# Antibody Fv design against a DUF5318 domain-containing protein

The target was a DUF5318 domain-containing protein from Actinomycetota.

Target sequence: MLATVDYTLAKRALLNDVRTGMTSWTDVCDAHPELMRAAKHVGESSRRDCPVCSKTKLRLVTYVYGDGLREENGRVWPLDVGLSMAADRPGSWCYVVEVCVECQWNHLSEAFVARAV

Starting Fv, numbered sequentially along each chain: VH: DVQLQESGPSLVKPSQTLSLTCSVTGDSVRRDLWSWIRKFPGNRLEYMGYVIPFLTILYNPSLKSRISITRDTSKNQYYLDLNSVTTEDTATYYCANFIPEYWGQGTLVTVSA VL: DIVLTQSPATLSVTPGNSVSLSCRASQSVIANYHWYQQKSHESPRLLIKYATELVSGIPSRFSGSGSGTDFTLSINSVETEDFGMYFCQQSDPLTATFGGGTKLEIK

Structure prediction before any mutation:
Amino acid sequence: MLATVDYTLAKRALLNDVRTGMTSWTDVCDAHPELMRAAKHVGESSRRDCPVCSKTKLRLVTYVYGDGLREENGRVWPLDVGLSMAADRPGSWCYVVEVCVECQWNHLSEAFVARAV
Amino acid sequence: DVQLQESGPSLVKPSQTLSLTCSVTGDSVRRDLWSWIRKFPGNRLEYMGYVIPFLTILYNPSLKSRISITRDTSKNQYYLDLNSVTTEDTATYYCANFIPEYWGQGTLVTVSA
Amino acid sequence: DIVLTQSPATLSVTPGNSVSLSCRASQSVIANYHWYQQKSHESPRLLIKYATELVSGIPSRFSGSGSGTDFTLSINSVETEDFGMYFCQQSDPLTATFGGGTKLEIK
């Protein structure tokens, strides 16, 4: 069974800080080059516009981390594969990151955590 | 096996920034979740935050305005910056992976004038 | 915020006897609990992960149990090397928290 963490409130708070000038847009549009490559080449489509630049739809990149993953730890997977991997291994986290390939906005969208039974 | 080692100053003045480095051997910084934890006098442990390599950094909400955790995958290191310290930030600082299972030896940082 | 309350704060025991240490969560937590030992001048050592899984290399006299809000670390036949601080911890992708600790000391 996977517990779900939703980052919508944290995302809204950060975007409000950008809108009010408390945080520069360059401080939130700073996706790491490896994340950008993943978003462009293996990222999955979404229907959501970039909340900063509005020029394109966000790409979703799924990373799986966890105890016992060995060589697979920290790799990118399709979401359905990542969820299955996390469900099968206690202590695994499946992180879904939204990325704008135009302006380099990036933020956690959701995380899924396996619960030991 | 994985080993972690903290380095940085042992004494910091109030209002300054506390800066620490964690050097990781036996695993790549990009292959795990890496954290900072501190132990106050009186044996209270506090989880400060962690990095997701190449991704967003997550912090303890009570420290959010003062903390920055960064990484350098080419040096296999990650870093803690804690701004505007007070004497209440005096603690032993540990780097660790997330859970955590692997811990550094810890470094005592004293904040005093 | 999830608060972990450990009891007792101090537990005095004669070596050879068995003890149980309690950790209570302010909200129900599904088995993302971990137990650590910390001796003087040492880093914490993970004993039990996910409430019940004994970590490789930890003596079998240690065991963990519980679910929901109540978690227990048991030490069967305490040895002199077991004295020190014990912490429970919950992990959550947003935050992680530690309990206040239980000191296990010689009676």

All structures were computer models, and binding effects were predicted from them rather than measured.

## CDR-H1 and the second loop of each chain

Step 1 paired heavy-chain R30W with light-chain Y50D and was predicted to be damaging. Arg30 in CDR-H1 had only grazed target Tyr65 and Gly74, while Tyr50 in CDR-L2 had rested against target Gly91. The variant could not be placed reliably. An aspartate near target Asp67 may have been repelled, and the starting design remained the parent sequence.

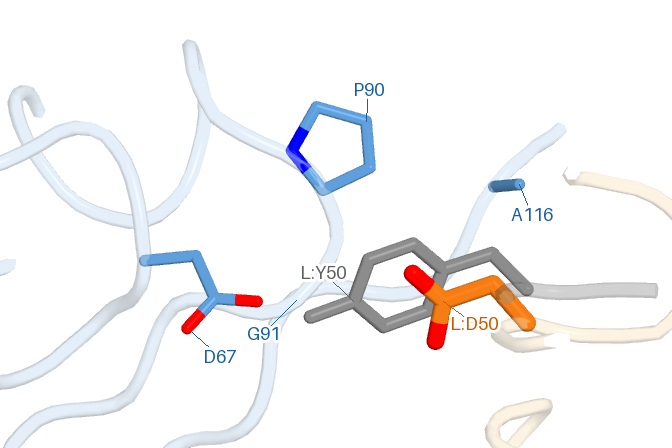
Light-chain Y50D is shown with the old side chain in gray, the new one in orange, and target Asp67, Pro90, Gly91 and Ala116 in blue. Throughout, dashed lines are the polar contacts of just the one model drawn; the text goes by what most predictions agree on, which may be fewer bonds.

In step 2, a variant with heavy-chain R31I and light-chain Y50H was predicted to bind more weakly and was dropped. Arg31 had formed a backbone hydrogen bond to target Asn73, which isoleucine could in principle retain. Histidine may have covered target Gly91 less well than tyrosine, but no dependable model emerged to confirm this.

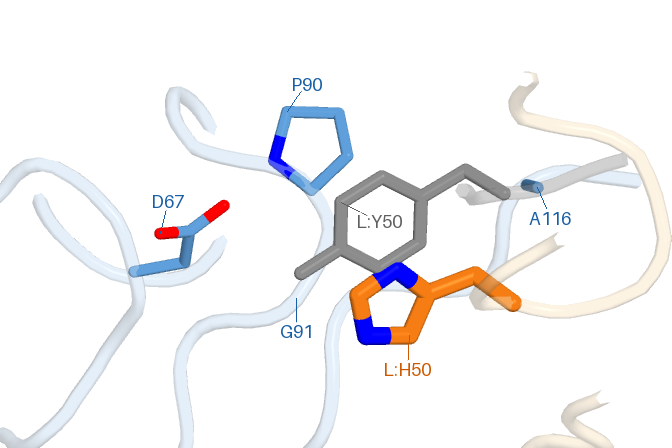
Light-chain Y50H is shown near target Asp67, Pro90 and Gly91.

Heavy-chain R31L and T56H with light-chain D92I gave a large predicted loss in step 3. Thr56 in CDR-H2 had brushed target Asn106 and His107, and Asp92 in CDR-L3 had just reached target Val5. These faint contacts did not explain the loss, and the variant's binding orientation was uncertain.

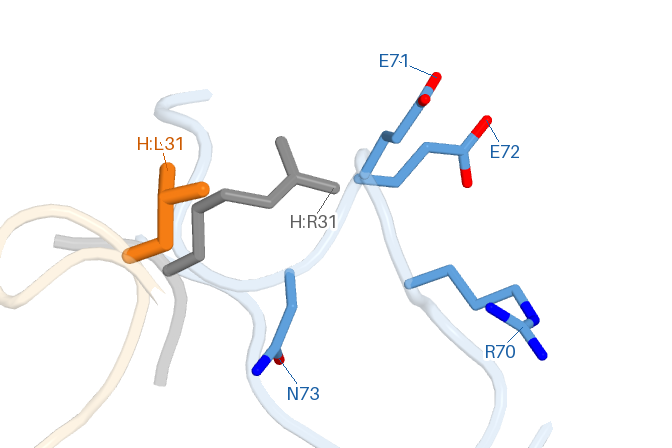
Heavy-chain R31L is shown beside target Arg70, Glu71, Glu72 and Asn73.

Step 4 combined heavy-chain R31L and Y50K and was predicted to be tolerated, with no clear gain. Leu31 kept the backbone bond to target Asn73, suggesting that R31L alone had not caused the previous loss. In CDR-H2, Lys50 gave up the tyrosine's hydrogen bond to target Tyr95 and found no lasting partner. New packing elsewhere, including light-chain Ser91 against target Trp93, may have compensated. The parent sequence was retained.

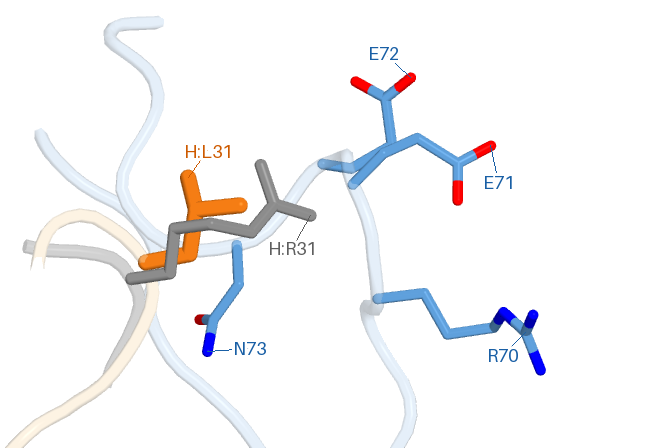
Heavy-chain R31L is shown with the target segment from Arg70 to Asn73.

Heavy-chain D32N and T56W, in step 5, left predicted binding about the same. Asn32 turned a marginal contact with target Asn73 into a hydrogen bond, and the large Trp56 ring reached target Val97, His107 and Leu108. However, heavy-chain Arg31 lost its bond to Asn73, and heavy-chain Leu33 and Ile52 lost packing. The edits seemed to exchange one set of contacts for another, and neither was kept.

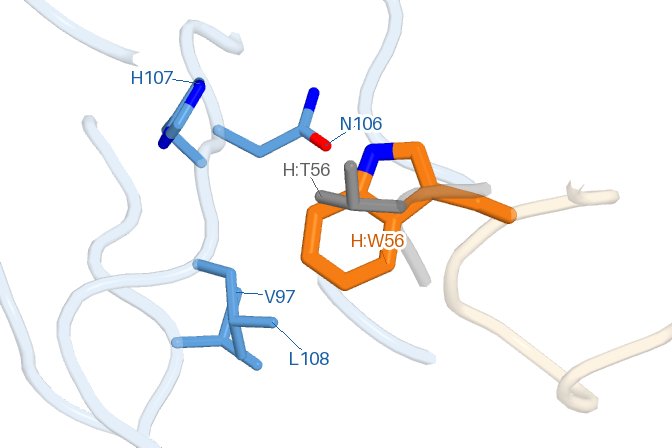
Heavy-chain T56W is shown with target Val97, Asn106, His107 and Leu108.

## CDR-H3, CDR-L1 and CDR-L3

Step 6 introduced heavy-chain I99M and light-chain I30V, which together were predicted to stabilize the complex. In CDR-H3, Ile99 had scarcely reached target Asp67 and Trp93, whereas Met99 packed against Asp67, plausibly because its unbranched side chain extended farther. The smaller Val30 in CDR-L1 preserved the contact with target Arg115. Heavy-chain Arg31 also gained a hydrogen bond to the backbone of target Glu71. Both edits entered the parent sequence.

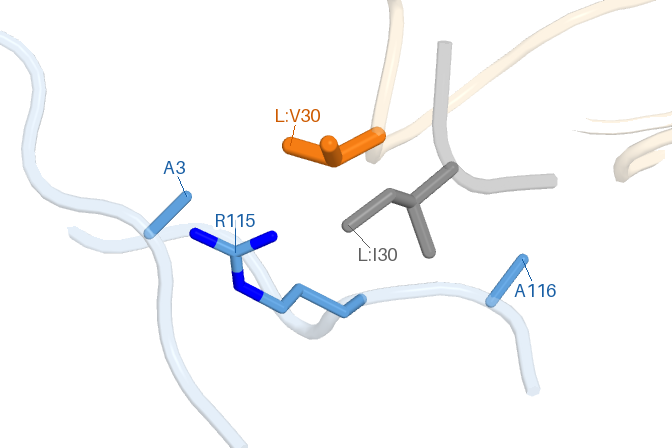
Light-chain I30V is shown near target Ala3, Arg115 and Ala116.

Heavy-chain R30K and light-chain L94D brought a predicted gain in step 7. Leu94 in CDR-L3 had lain against target Val5 and Tyr7. Asp94 kept the Val5 contact and hydrogen-bonded to Tyr7, a role suited to a carboxylate acceptor. Lys30 lacked the salt bridge to target Glu34 that Arg30 had formed in the parent's model, so the new hydrogen bond was the likelier benefit, though it was not isolated. Both edits were carried forward.

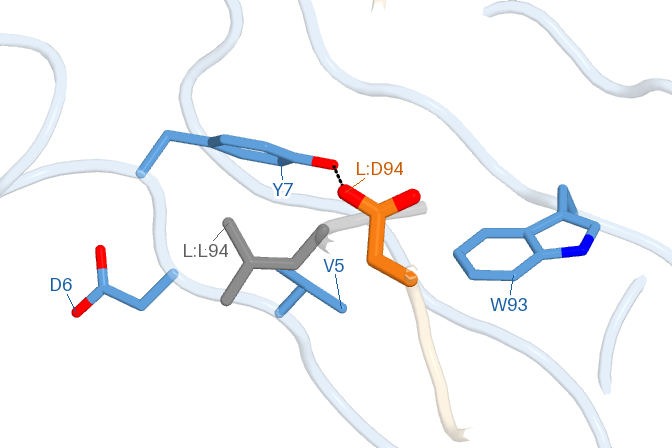
Light-chain L94D is shown with target Val5, Asp6, Tyr7 and Trp93.

## The target's strand surface and its borders

Step 8, heavy-chain P53L and F54L, was predicted to destabilize the complex. In CDR-H2, Pro53 had touched target Tyr63 and Tyr65, and Phe54 had touched target His32 and Glu34. The leucines retained only Tyr63 and His32, respectively. Losing proline's rigidity and a broad aromatic face may have outweighed the packing that neighboring residues gained, and the edits were discarded.

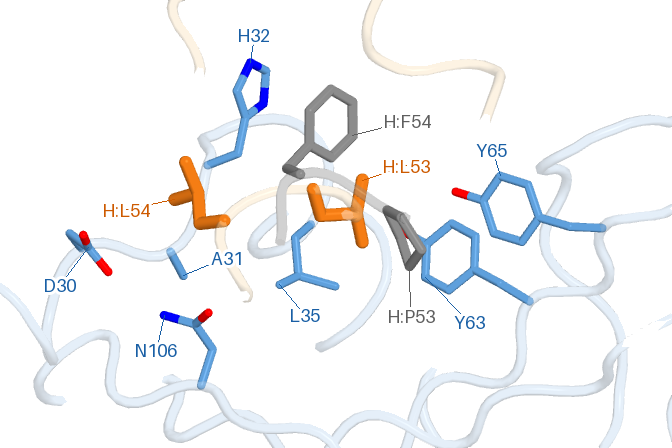
Heavy-chain P53L and F54L are shown with target His32, Leu35, Tyr63 and Tyr65.

With heavy-chain L55H and light-chain N32Q and Y50T, the step 9 variant was predicted to bind more weakly. His55 kept leucine's contacts with target Val97 and Leu108 and added a hydrogen bond to Asn106, while Gln32 settled more closely against target Gly91. Thr50, however, lost the tyrosine's hydrogen bond to target Asp67 and its packing over Pro90 and Gly91. Threonine was probably too short to span that loop.

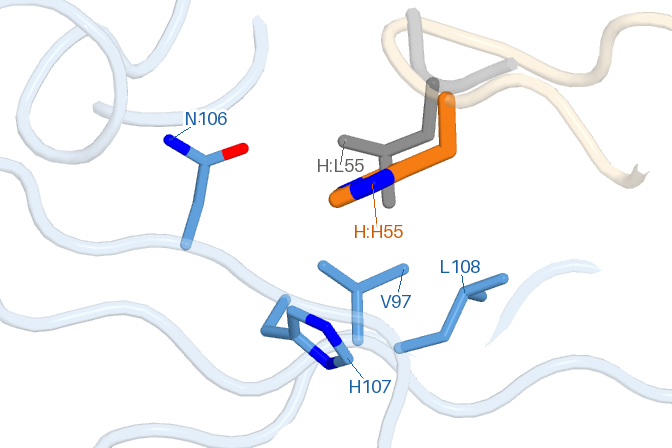
Heavy-chain L55H is shown beside target Val97, Asn106, His107 and Leu108.

Step 10 made heavy-chain D32I, L33N and P53L and was predicted to be severely damaging. Position 32 stayed peripheral, and Leu53 kept both of proline's contacts while adding a backbone hydrogen bond to target Tyr65. Leu33 in CDR-H1 had packed against target Tyr65 and Tyr95, but Asn33 reached only Tyr65. A polar amide may have suited this aromatic surface poorly. Light-chain Tyr50 also lost its hydrogen bond to target Asp67.

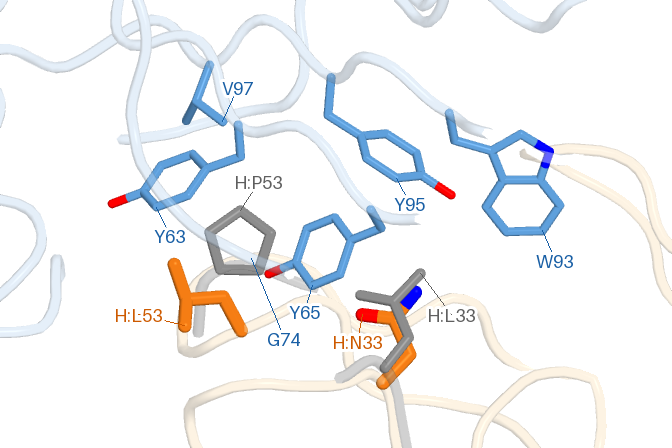
Heavy-chain P53L and L33N are shown with target Tyr63, Tyr65, Trp93 and Tyr95.

Heavy-chain L33F with light-chain D94I produced a large predicted loss in step 11, and no trustworthy model of the complex. Phenylalanine may have crowded the space Leu33 had occupied against target Tyr65 and Tyr95, while isoleucine's side chain could not hydrogen-bond to target Tyr7. The parent sequence was still that of step 7.

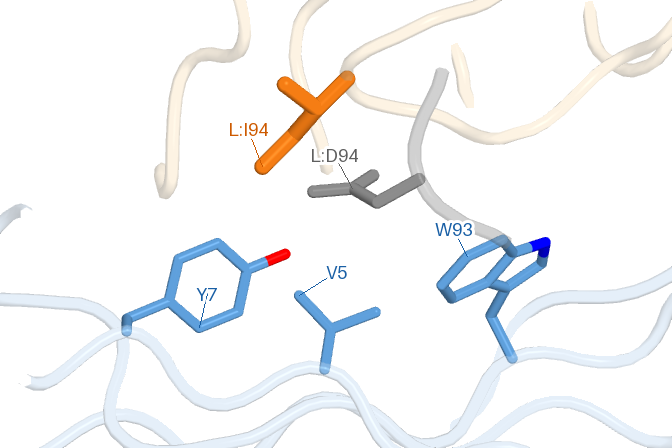
Light-chain D94I is shown near target Val5, Tyr7 and Trp93, with the variant superimposed on the parent's pose.

In step 12, heavy-chain M99L and the light-chain reversion V30I were predicted to be damaging. Ile30 still met target Arg115, but Leu99 hardly reached target Asp67, much like the original isoleucine. This fitted a preference for methionine's reach, although both positions had again changed together. Neither edit was adopted.

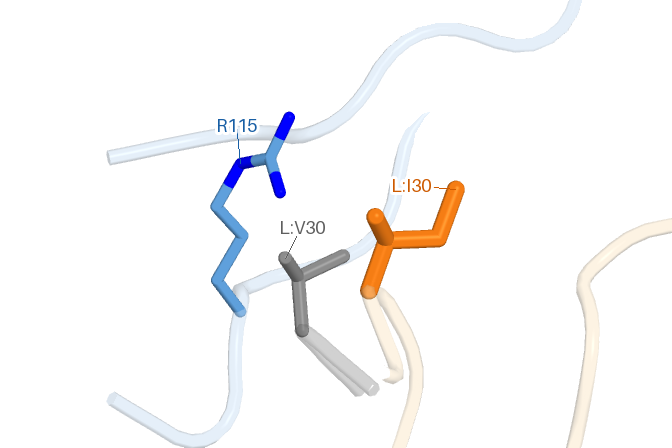
Light-chain V30I is shown beside target Arg115.

Step 13 joined heavy-chain D32Y to light-chain P93M, for a predicted loss. The direct contacts offered no explanation: Tyr32 remained at the fringe of target Tyr65 and Asn73, and Met93 touched target Val5 as proline had. Elsewhere, light-chain Asp94 lost its packing with Val5 and light-chain Tyr50 its bond to target Asp67. Removing proline may have loosened CDR-L3.

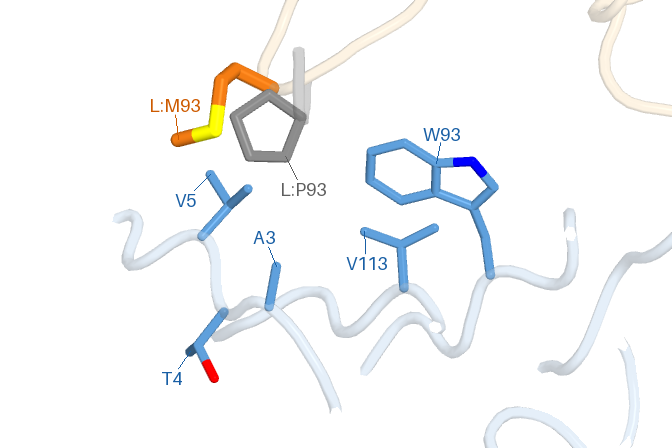
Light-chain P93M is shown with target Ala3, Val5, Trp93 and Val113.

Heavy-chain L33F and F54L with light-chain Y50H, in step 14, were predicted to destabilize the complex greatly. Phe33 and Leu54 kept their predecessors' partners, and Leu54 added target Tyr63, but His50 only skimmed target Asp67 and Gly91. The Fv shifted, and heavy-chain Arg31 lost its backbone bond to target Asn73. Extra bulk at position 33 and the missing tyrosine could both have contributed, and the variant was set aside.

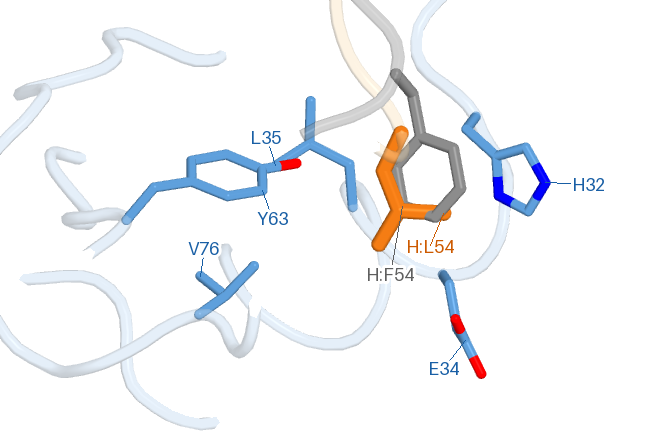
Heavy-chain F54L is shown with target His32, Glu34, Leu35 and Tyr63.

## CDR-H2 and the target helix

The step 15 variant, with heavy-chain I52A and P53H and light-chain D92S, was predicted to bind far more tightly. Ala52 gave up isoleucine's packing with target Tyr95 and Leu108. His53 exchanged proline's contacts with target Tyr63 and Tyr65 for a hydrogen bond to Glu34 in the target helix, a natural partner for an imidazole donor. Ser92 lightly touched target Trp93, where aspartate had made no consistent contact.

Nearby, heavy-chain Lys30 gained a salt bridge to target Glu34, while heavy-chain Phe54 left Glu34 for target Tyr63 and Val97. Heavy-chain Glu101 also no longer sat close to the like-charged target Asp67. The small alanine may have let CDR-H2 resettle, pairing polar groups with the acid and the phenyl ring with nonpolar surface. No single edit could be credited, and all three joined the parent sequence.

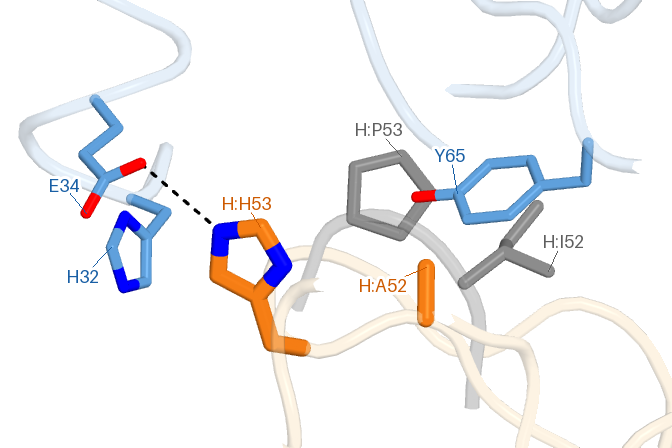
Heavy-chain P53H and I52A are shown near target His32, Glu34 and Tyr65, with the previous binder superimposed on the new pose.

## Around target Trp93 and the chain termini

Step 16, heavy-chain F98Y with light-chain P93I, was predicted to weaken binding. Tyr98 in CDR-H3 lay against target Trp93 as phenylalanine had. Ile93 preserved proline's packing with target Val5, Trp93, Tyr95, Ala111 and Val113, but lost its backbone hydrogen bond to Tyr7. Heavy-chain Tyr50 and light-chain Ser91 also parted from target Trp93. As in step 13, proline may have been holding a useful loop shape.

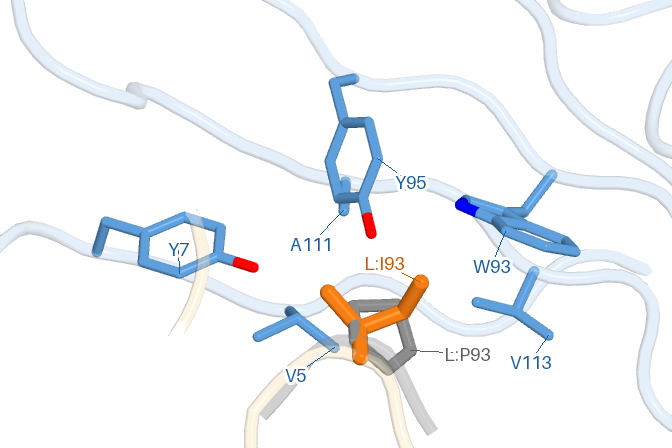
Light-chain P93I is shown with target Val5, Tyr7, Trp93, Tyr95, Ala111 and Val113.

Light-chain V30I and D94G gave a predicted loss in step 17. Ile30 packed against target Ala3 and Arg115 but lacked the backbone-to-backbone hydrogen bond that Val30 had made with target Ala116. Gly94 lost most of the contact with target Val5, and neighboring light-chain Pro93 lost its bond to target Tyr7. Glycine's flexibility may have unsettled CDR-L3.

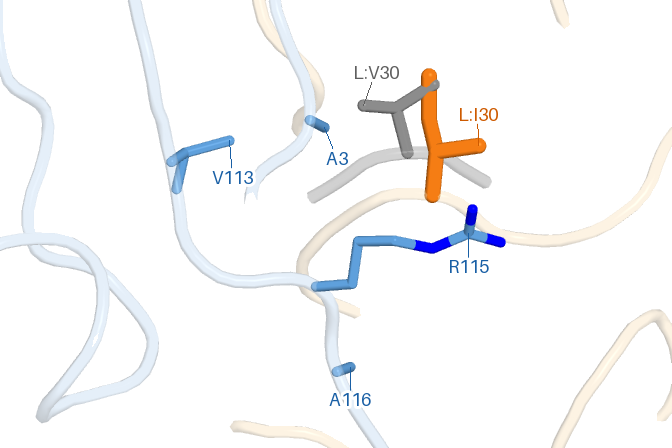
Light-chain V30I is shown near target Ala3, Val113, Arg115 and Ala116.

In step 18, heavy-chain F98W and light-chain A51L were predicted to be damaging. Trp98 kept the contact with target Trp93 and spread onto Gly66, Asp67 and Gly91, while position 51 in CDR-L2 had no stable partner before or after. Despite the added packing, heavy-chain Glu101 again approached target Asp67, and light-chain Val30 lost its bond to target Ala116. Either larger side chain may have disturbed the fit, and the parent sequence stood.

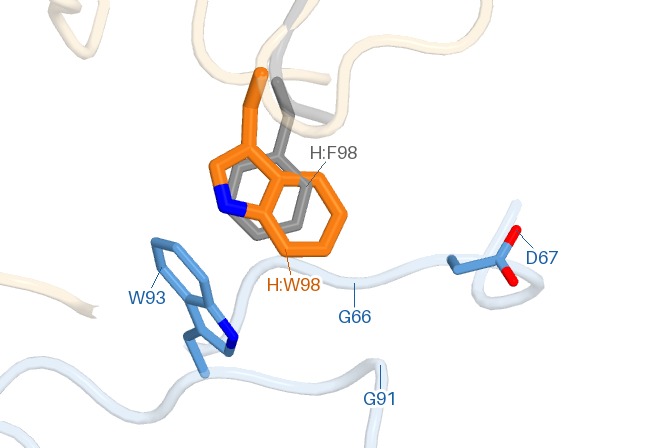
Heavy-chain F98W is shown with target Gly66, Asp67, Gly91 and Trp93.

## The whole interface

The best design came from step 15 and carried heavy-chain R30K, I52A, P53H and I99M with light-chain I30V, D92S and L94D. Its interface was modeled with confidence, and it was predicted to bind far more tightly than the starting Fv.

Final Fv: VH: DVQLQESGPSLVKPSQTLSLTCSVTGDSVKRDLWSWIRKFPGNRLEYMGYVAHFLTILYNPSLKSRISITRDTSKNQYYLDLNSVTTEDTATYYCANFMPEYWGQGTLVTVSA VL: DIVLTQSPATLSVTPGNSVSLSCRASQSVVANYHWYQQKSHESPRLLIKYATELVSGIPSRFSGSGSGTDFTLSINSVETEDFGMYFCQQSSPDTATFGGGTKLEIK

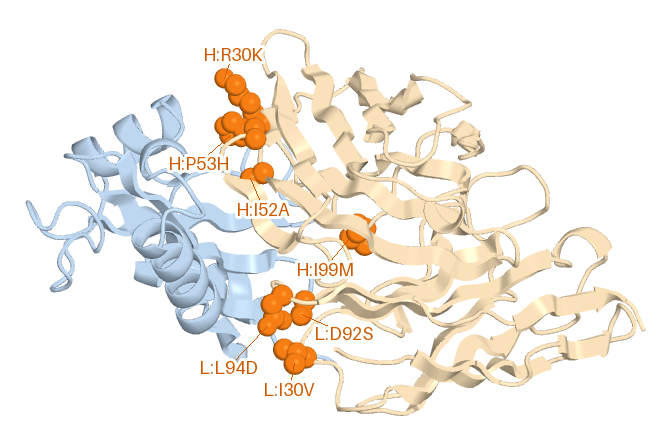
The final complex is shown with the target in pale blue, the binder in pale orange, and side chains that differ from the start as orange spheres.

The predictions favored closely fitted nonpolar groups over the target's strands. Heavy-chain Leu33 covered target Tyr65 and Tyr95, while heavy-chain Phe54, Leu55 and Ile57 shared the patch around target Val97 and Leu108. Heavy-chain Phe98 and the rigid light-chain Pro93 met target Trp93. Small residues were favored at heavy-chain position 52 and light-chain positions 30 and 92, and aspartate at light-chain position 94.

At the target's acidic residues, the predictions favored positive charges and hydrogen-bond donors. Heavy-chain Lys30 and His53 engaged target Glu34, and light-chain framework Lys49 and CDR-L2 Tyr50 engaged target Asp67, with the long heavy-chain Met99 alongside.

Because edits always came in groups, these preferences remained inferences. The predictions argued most consistently against replacing light-chain Tyr50 or heavy-chain Leu33. They also disfavored leucine at heavy-chain positions 53 and 54, enlarging heavy-chain Phe98, removing light-chain Pro93, and adding packing at the expense of backbone hydrogen bonds.